# Nanobody mutations against an ArsR-family transcriptional regulator

The target was a bacterial transcriptional regulator of the ArsR family.

Target sequence: MADAQLDALGDANRRQILRLLADGGRSVQEISDALPISRPAVSRHLKLLRGAGLVVEERQGTRRIHRLHDRGVDAVRNYLSELWGEGRS

Starting nanobody, numbered sequentially along the chain: QLQLVESGGGLVQPGGSLRLSCEASGFTLSDNDNYWYRQAPGKQRELVAFISEDGDTWYADSVKGRFTISRDNAKNTVYLQMNSLRPEDTAIYYCVTYRIRYGRGYEYWGKGTPVTVSS

In silico complex, binder last:
């Protein structure tokens, strides 16, 4: 569903969260500590990113770790390829 | 028809307590993130308390230790227990739910319940 991924990528804070997760999994608190946004705002962004299939959540003991979904961007790639004729992927 | 209805506001003396309730209809609160905001006259709205679908909680520094957010899933209701109230807590309190539908986020707001803390 490219529309959901595109909407999710359209926010600067969500893109910053994704950049942090590119370096490894993070908890809500760790993301909140690294960015100038509140913990409830981070939780809300992560919920939207998970709903769009860009982020996954894993339990590690009492912590919930968020990381990039391995294939989360595939719908966006396909959409862009259909529009601009880049269908080599 | 999705609705959030707040109740429990009123007039209370400094140091007193109130419990606000927010009952949802048309959807399940526990599947969603839930918030209490407040807005005093002439001020910007501020988030005071948050409870995630997983039960994780957060409080603004101005209310930490005095307010407690909780949820009763059987009643589809979120609560804000407000203790040790101060005149600065005077505001209209709003229940808010953030829902994900088909990968998009939507905010639903109640109409608000007024709280006045005054001698």
């Amino acid at each position: 569903m490219a529309d959901a991924q595109l909407d999710a990528l359209g926010d600067a804070n969500r893109r910053q969260i994704l950049r942090l997760l590119a370096d490894g999994g993070r908890s809500v608190q760790e993301i909140s500590d690294a960015l100038p946004i509140s913990r409830p705002a981070v939780s809300r962004h992560l919920k939207l990113l998970r709903g769009a299939g860009l982020v996954v959540e894993e339990r590690q003991g009492t912590r919930r770790i968020h990381r990039l979904h391995d294939r989360g961007v595939d719908a966006v790639r396909n959409y862009l390829s259909e529009l601009w004729g880049e269908g080599r992927s | 028809q999705l609705q959030l209805v707040e109740s429990g506001g009123g007039l209370v003396q400094p140091g007193g307590s109130l419990r606000l309730s927010c009952e949802a209809s048309g959807f399940t609160l526990s599947d969603n993130d839930n918030y209490w905001y407040r807005q005093a006259p002439g001020k910007q709205r501020e988030l005071v308390a948050f409870i995630s679908e997983d039960g994780d909680t957060w409080y603004a520094d101005s209310v930490k230790g005095r307010f407690t957010i909780s949820r009763d899933n059987a009643k589809n209701t979120v609560y804000l227990q407000m203790n040790s109230l101060r005149p600065e807590d005077t505001a209209i309190y709003y229940c808010v739910t953030y829902r994900i539908r088909y990968g998009r986020g939507y905010e639903y707001w109640g109409k608000g319940t007024p709280v006045t803390v005054s001698s």

All structures and binding effects here were computed, and would need experiments to confirm them.

## Round 1: D54→Y

The binder's D54, in CDR2, became tyrosine. The starting design had no reliable pose, so the aspartate's contacts were unknown. The prediction for D54→Y was that binding went up, and the mutation was carried forward.

Y54 hydrogen-bonded to the target's R50 and E57 and lay against both, as well as R64. Its ring probably offered these long side chains a broad surface, and removing a negative charge near E57 may also have helped.

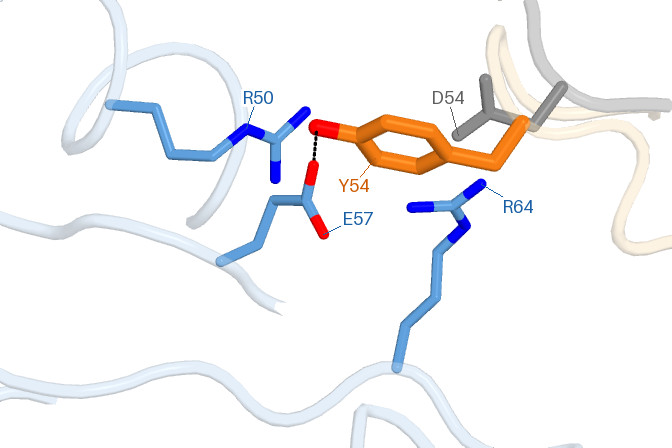
D54→Y, with the old side chain in gray, the new one in orange and target residues R50, E57 and R64 in blue. These views use one predicted model apiece and draw its polar contacts as dashes; a bond that most other predictions lack is treated as absent in the text.

## Round 2: W58→F

W58 in CDR2, which rested on the target's P40, became phenylalanine. This variant was predicted to engage the target far less strongly than the best design so far. It could not be placed reliably, which suggested that a smaller aromatic ring was a poor substitute for the indole against proline.

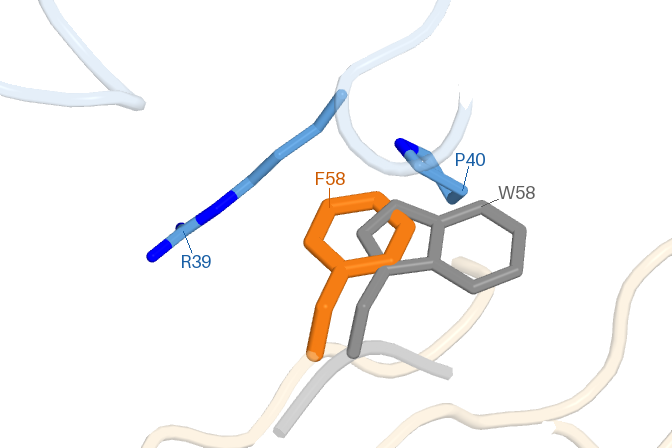
W58→F beside target residues R39 and P40.

## Round 3: W58→D

The same tryptophan over the target's P40 was changed to aspartate. Modelled binding under W58→D was severely impaired, and no dependable pose emerged. A short, charged side chain presumably lacked the nonpolar surface to cover the proline ring.

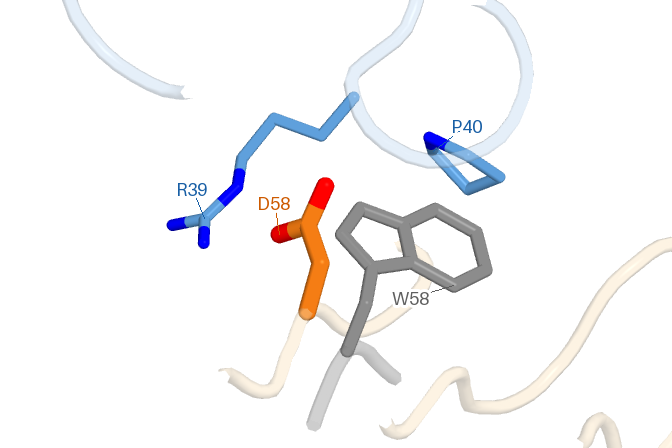
W58→D with the target's R39 and P40.

## Round 4: Y54→V

Valine replaced the binder's Y54, which contacted the target's R50, E57 and R64. The computed verdict was that binding went down, so tyrosine stayed. The variant's pose was uncertain. Like the original aspartate, valine may have been too short to span this patch, and its side chain could not form hydrogen bonds.

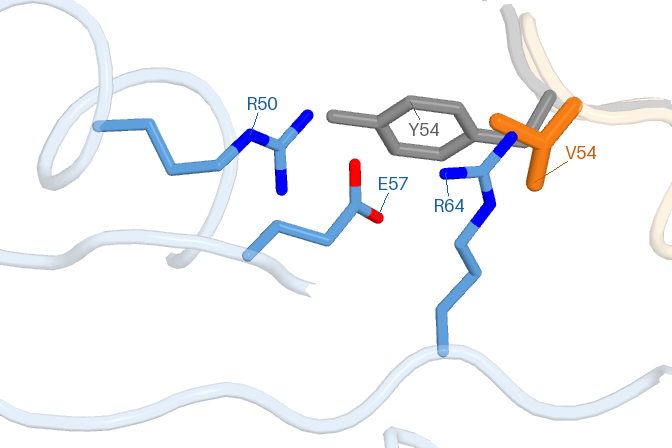
Y54→V near target residues R50, E57 and R64.

## Round 5: W58→I

The binder's W58, lying against the target's P40, became isoleucine. This variant was expected to hold the target much more weakly than the best design so far. Its placement was unresolved, but the result implied that hydrophobicity alone was insufficient without a broad, flat face.

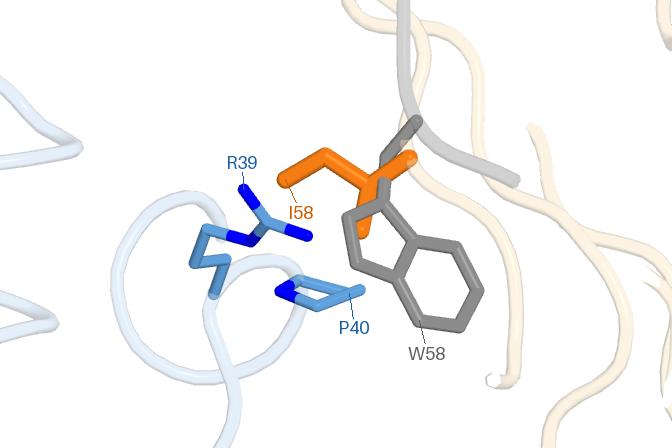
W58→I alongside the target's R39 and P40.

## Round 6: W58→Y

Tyrosine took the place of W58, the binder's contact with target P40. Predicted binding under W58→Y was greatly impaired, and tryptophan was retained. No trustworthy pose was found. A hydroxyl on a single ring apparently could not make up for the area of the indole.

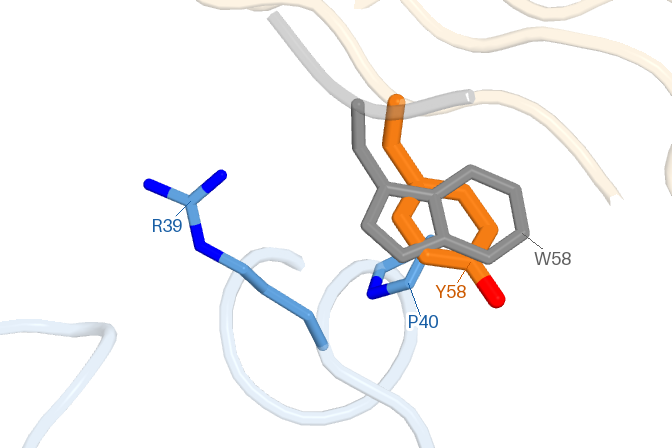
W58→Y next to target residues R39 and P40.

## Round 7: I100→V

I100 in CDR3 sat against the target's helical residues K47, L48 and G51, and was shortened to valine. The prediction for I100→V was a rise in binding, and it joined Y54 in the best design so far.

V100 still met K47 and L48 but no longer reached G51. The smaller side chain may have fitted the helix more comfortably, although the contacts alone did not explain the gain.

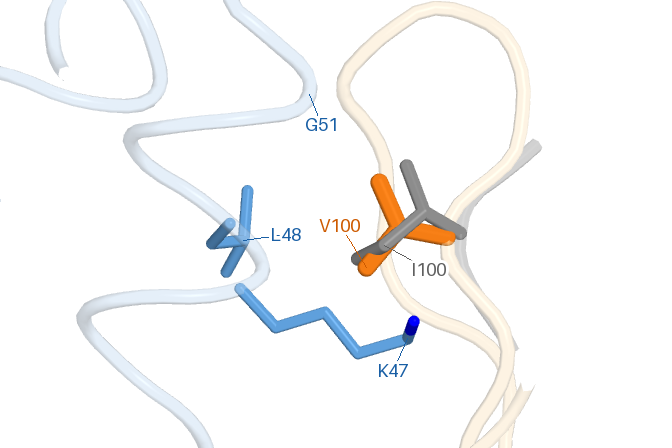
I100→V with target residues K47, L48 and G51.

## Round 8: N32→D

N32 in CDR1, which only grazed the target's K47, became aspartate. In the model, this variant engaged the target about as strongly as the best design so far, and it was not adopted.

D32 likewise just brushed K47, while the binder's Y98 gained a contact with target L48. The new charge was probably too peripheral to pair usefully with the lysine.

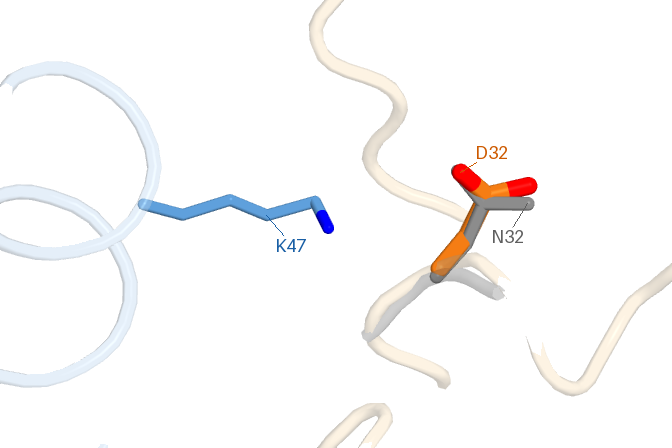
N32→D near the target's K47.

## Round 9: G105→E

G105 in CDR3, in marginal contact with the target's L48, became glutamate. Predicted binding under G105→E improved, and the mutation was kept alongside Y54 and V100.

E105 lay along the target's R44 and formed a salt bridge with it. The binder's Y98 gained a hydrogen bond to R44, and its Y35 settled against target P40 and hydrogen-bonded to that residue's backbone. Meanwhile, target R50 lost its salt bridge with the binder's E53 and its contacts with Y54. A firmer hold around R44 and P40 seemingly outweighed those losses.

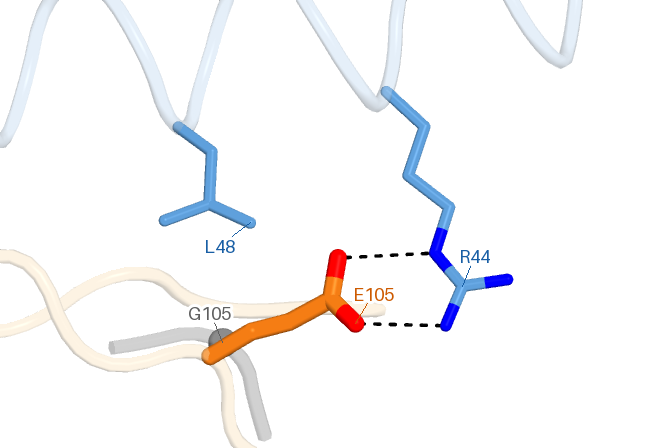
G105→E beside target residues R44 and L48.

## Round 10: Y98→D

Y98 in CDR3, which leaned on the target's R44 and hydrogen-bonded to it, became aspartate. The computed verdict was a steep fall in binding, and the variant had no reliable pose. Although its charge complemented arginine, aspartate probably lacked the reach and surface of tyrosine.

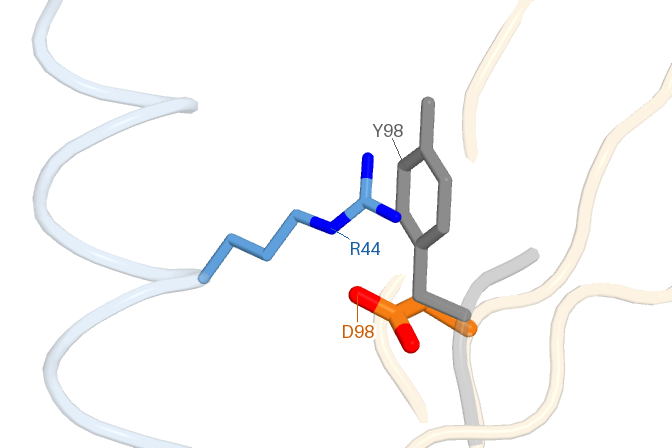
Y98→D with the target's R44.

## Round 11: D33→A

Alanine replaced D33 in CDR1, a hydrogen-bond partner of the target's S43. This variant was predicted to engage the target far less strongly than the best design so far. A33 made no consistent contact with the target. A methyl group could not accept a hydrogen bond from serine, which likely accounted for some of the drop.

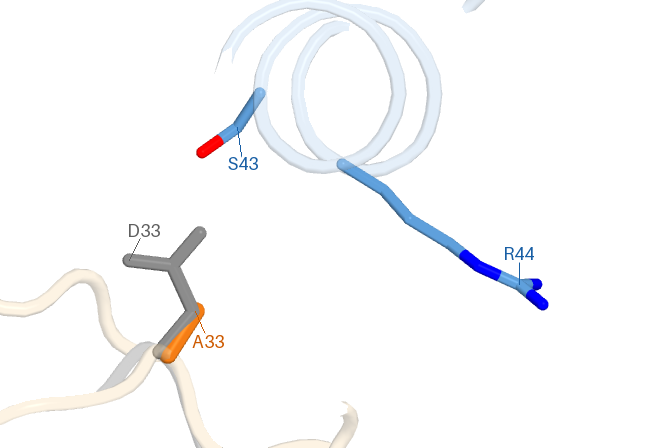
D33→A near target residues S43 and R44.

## Round 12: V100→W

The binder's V100, nestled against the target's K47 and L48, was enlarged to tryptophan. Modelled binding under V100→W was impaired, so valine remained.

W100 touched L48 and G51 but lost K47. Both isoleucine and tryptophan reached G51 and fared worse than valine, suggesting that this part of the helix suited a compact side chain.

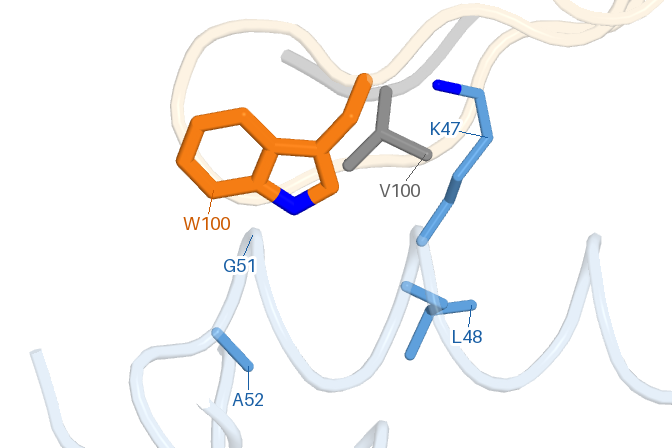
V100→W with the target's K47, L48, G51 and A52.

## Round 13: W58→Y with V100 and E105 present

Tyrosine was tried again at the binder's W58, which now rested on both R39 and P40 of the target. The prediction was that binding went down, though less steeply than in round 6, and W58 stayed.

This time Y58 held a defined pose and touched the same residues as tryptophan. The contacts therefore did not explain the loss, but the smaller ring may have covered them less fully.

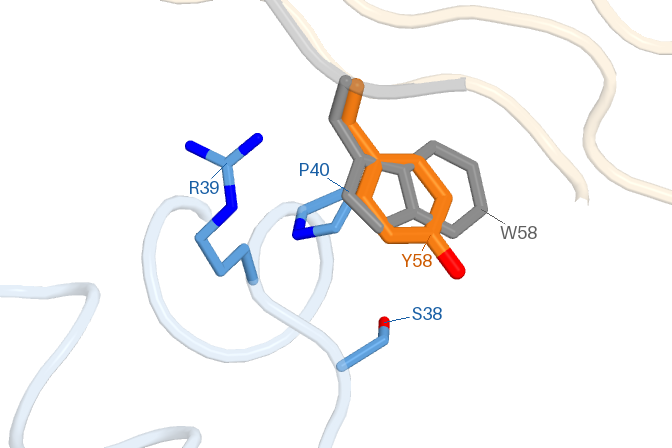
W58→Y beside target residues S38, R39 and P40.

## Round 14: Y98→Q

The binder's Y98, with its packing and hydrogen bond to target R44, became glutamine. This variant was expected to bind much less strongly than the best design so far.

Q98 still touched R44 but made no hydrogen bond to it. The binder's Y35 also lost its hold on target P40, although E53 regained its salt bridge to target R50. Together with the aspartate result, this suggested that the rigid tyrosine ring positioned a hydrogen bond and supported neighboring contacts.

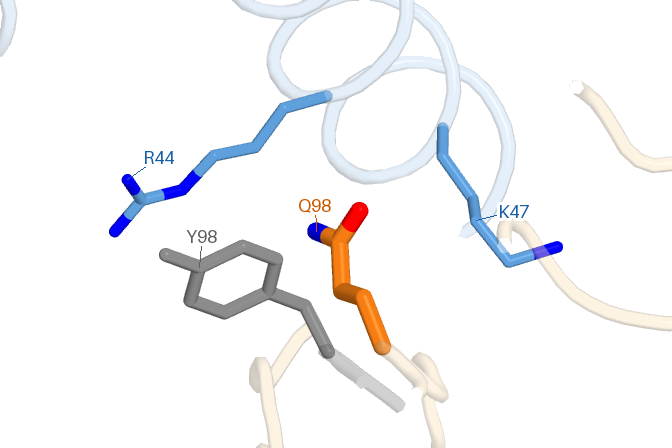
Y98→Q alongside the target's R44 and K47.

## Round 15: E105→R

Arginine replaced the binder's E105, reversing the charge of a residue salt-bridged to target R44. Predicted binding under E105→R was severely impaired, and glutamate was kept. The variant could not be placed with confidence. Repulsion between the arginines was a plausible cause, consistent with the advantage of glutamate over glycine.

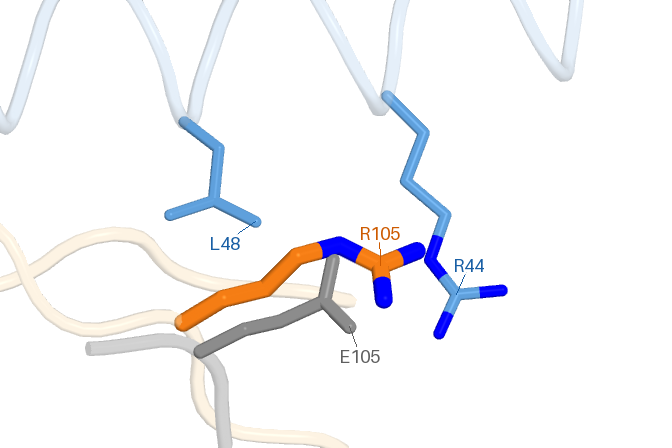
E105→R laid onto the earlier design's pose, with target residues R44 and L48.

## Round 16: F50→I

F50 in CDR2, which covered the target's P40 and S43, became isoleucine. The computed verdict for F50→I was that binding went sharply down. No dependable pose remained, but a branched side chain may have been unable to lie against the helix as the flat ring had.

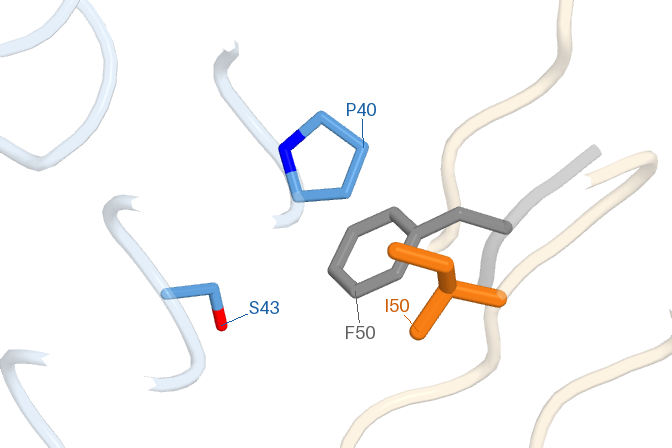
F50→I near the target's P40 and S43.

## Round 17: Y35→K

Y35 in CDR1, which pressed against the target's P40 and hydrogen-bonded to its backbone, became lysine. This variant was predicted to engage the target far less strongly than the best design so far.

K35 found no stable partner. Target R44 also lost its hydrogen bond to the binder's Y98, its packing with E105 and its salt bridge with E107. New salt bridges from binder D33 to target K47 and from binder E53 to target R50 did not compensate. Besides removing a ring, the mutation may have put a positive charge too near R44.

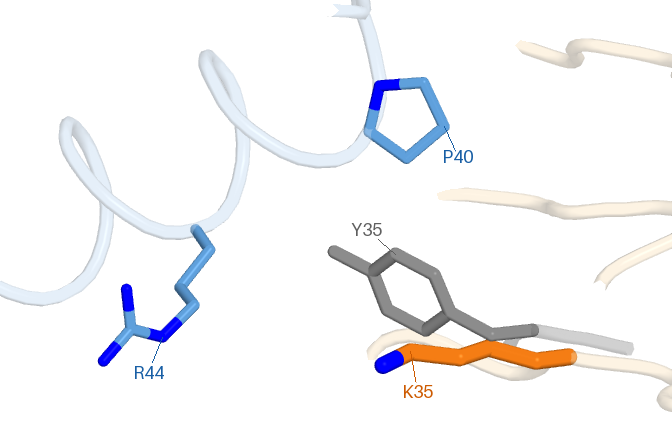
Y35→K with target residues P40 and R44.

## The best design and what the target favored

The best design overall carried D54→Y, I100→V and G105→E. It was predicted to bind far better than the starting design, with moderate confidence in the modelled interface.

Final sequence: QLQLVESGGGLVQPGGSLRLSCEASGFTLSDNDNYWYRQAPGKQRELVAFISEYGDTWYADSVKGRFTISRDNAKNTVYLQMNSLRPEDTAIYYCVTYRVRYGREYEYWGKGTPVTVSS

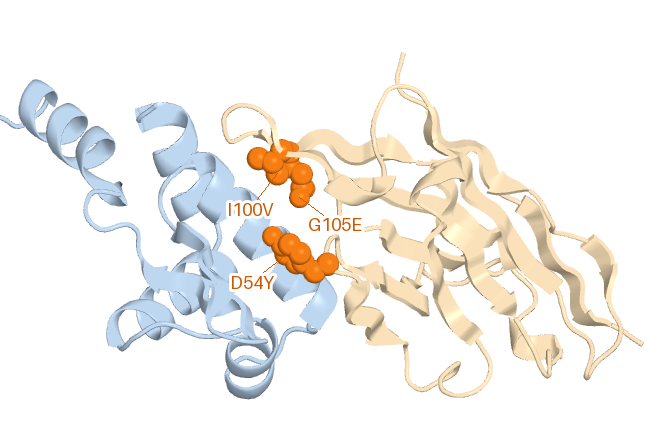
The final complex, with the target in pale blue, the binder in pale orange and side chains that differ from the start as orange spheres.

The predictions favored aromatic side chains around the target's P40: tryptophan at binder position 58, phenylalanine at 50 and tyrosine at 35. Even other aromatics fell short of W58. The binder's framework residue L47 also touched P40, and the backbone of its T57 hydrogen-bonded to target R39, but neither position was varied.

Around the target's S43 and R44, the predictions favored well-placed polar partners. The binder's D33 hydrogen-bonded to the serine, while Y98 and E105 met the arginine, joined by a salt bridge from the untested E107. Elsewhere, a compact valine at binder position 100 suited the target's K47 and L48, and tyrosine at 54 suited its strand residues E57 and R64.

The predictions argued against shrinking or removing the binder's interface rings, deleting the carboxylate at 33, adding bulk at 100 or bringing positive charge near the target's R44. Negative charge alone was no recipe either: it improved predicted binding at 105, where it reached a partner, made little difference at 32 and was costly at 98, where it displaced a ring.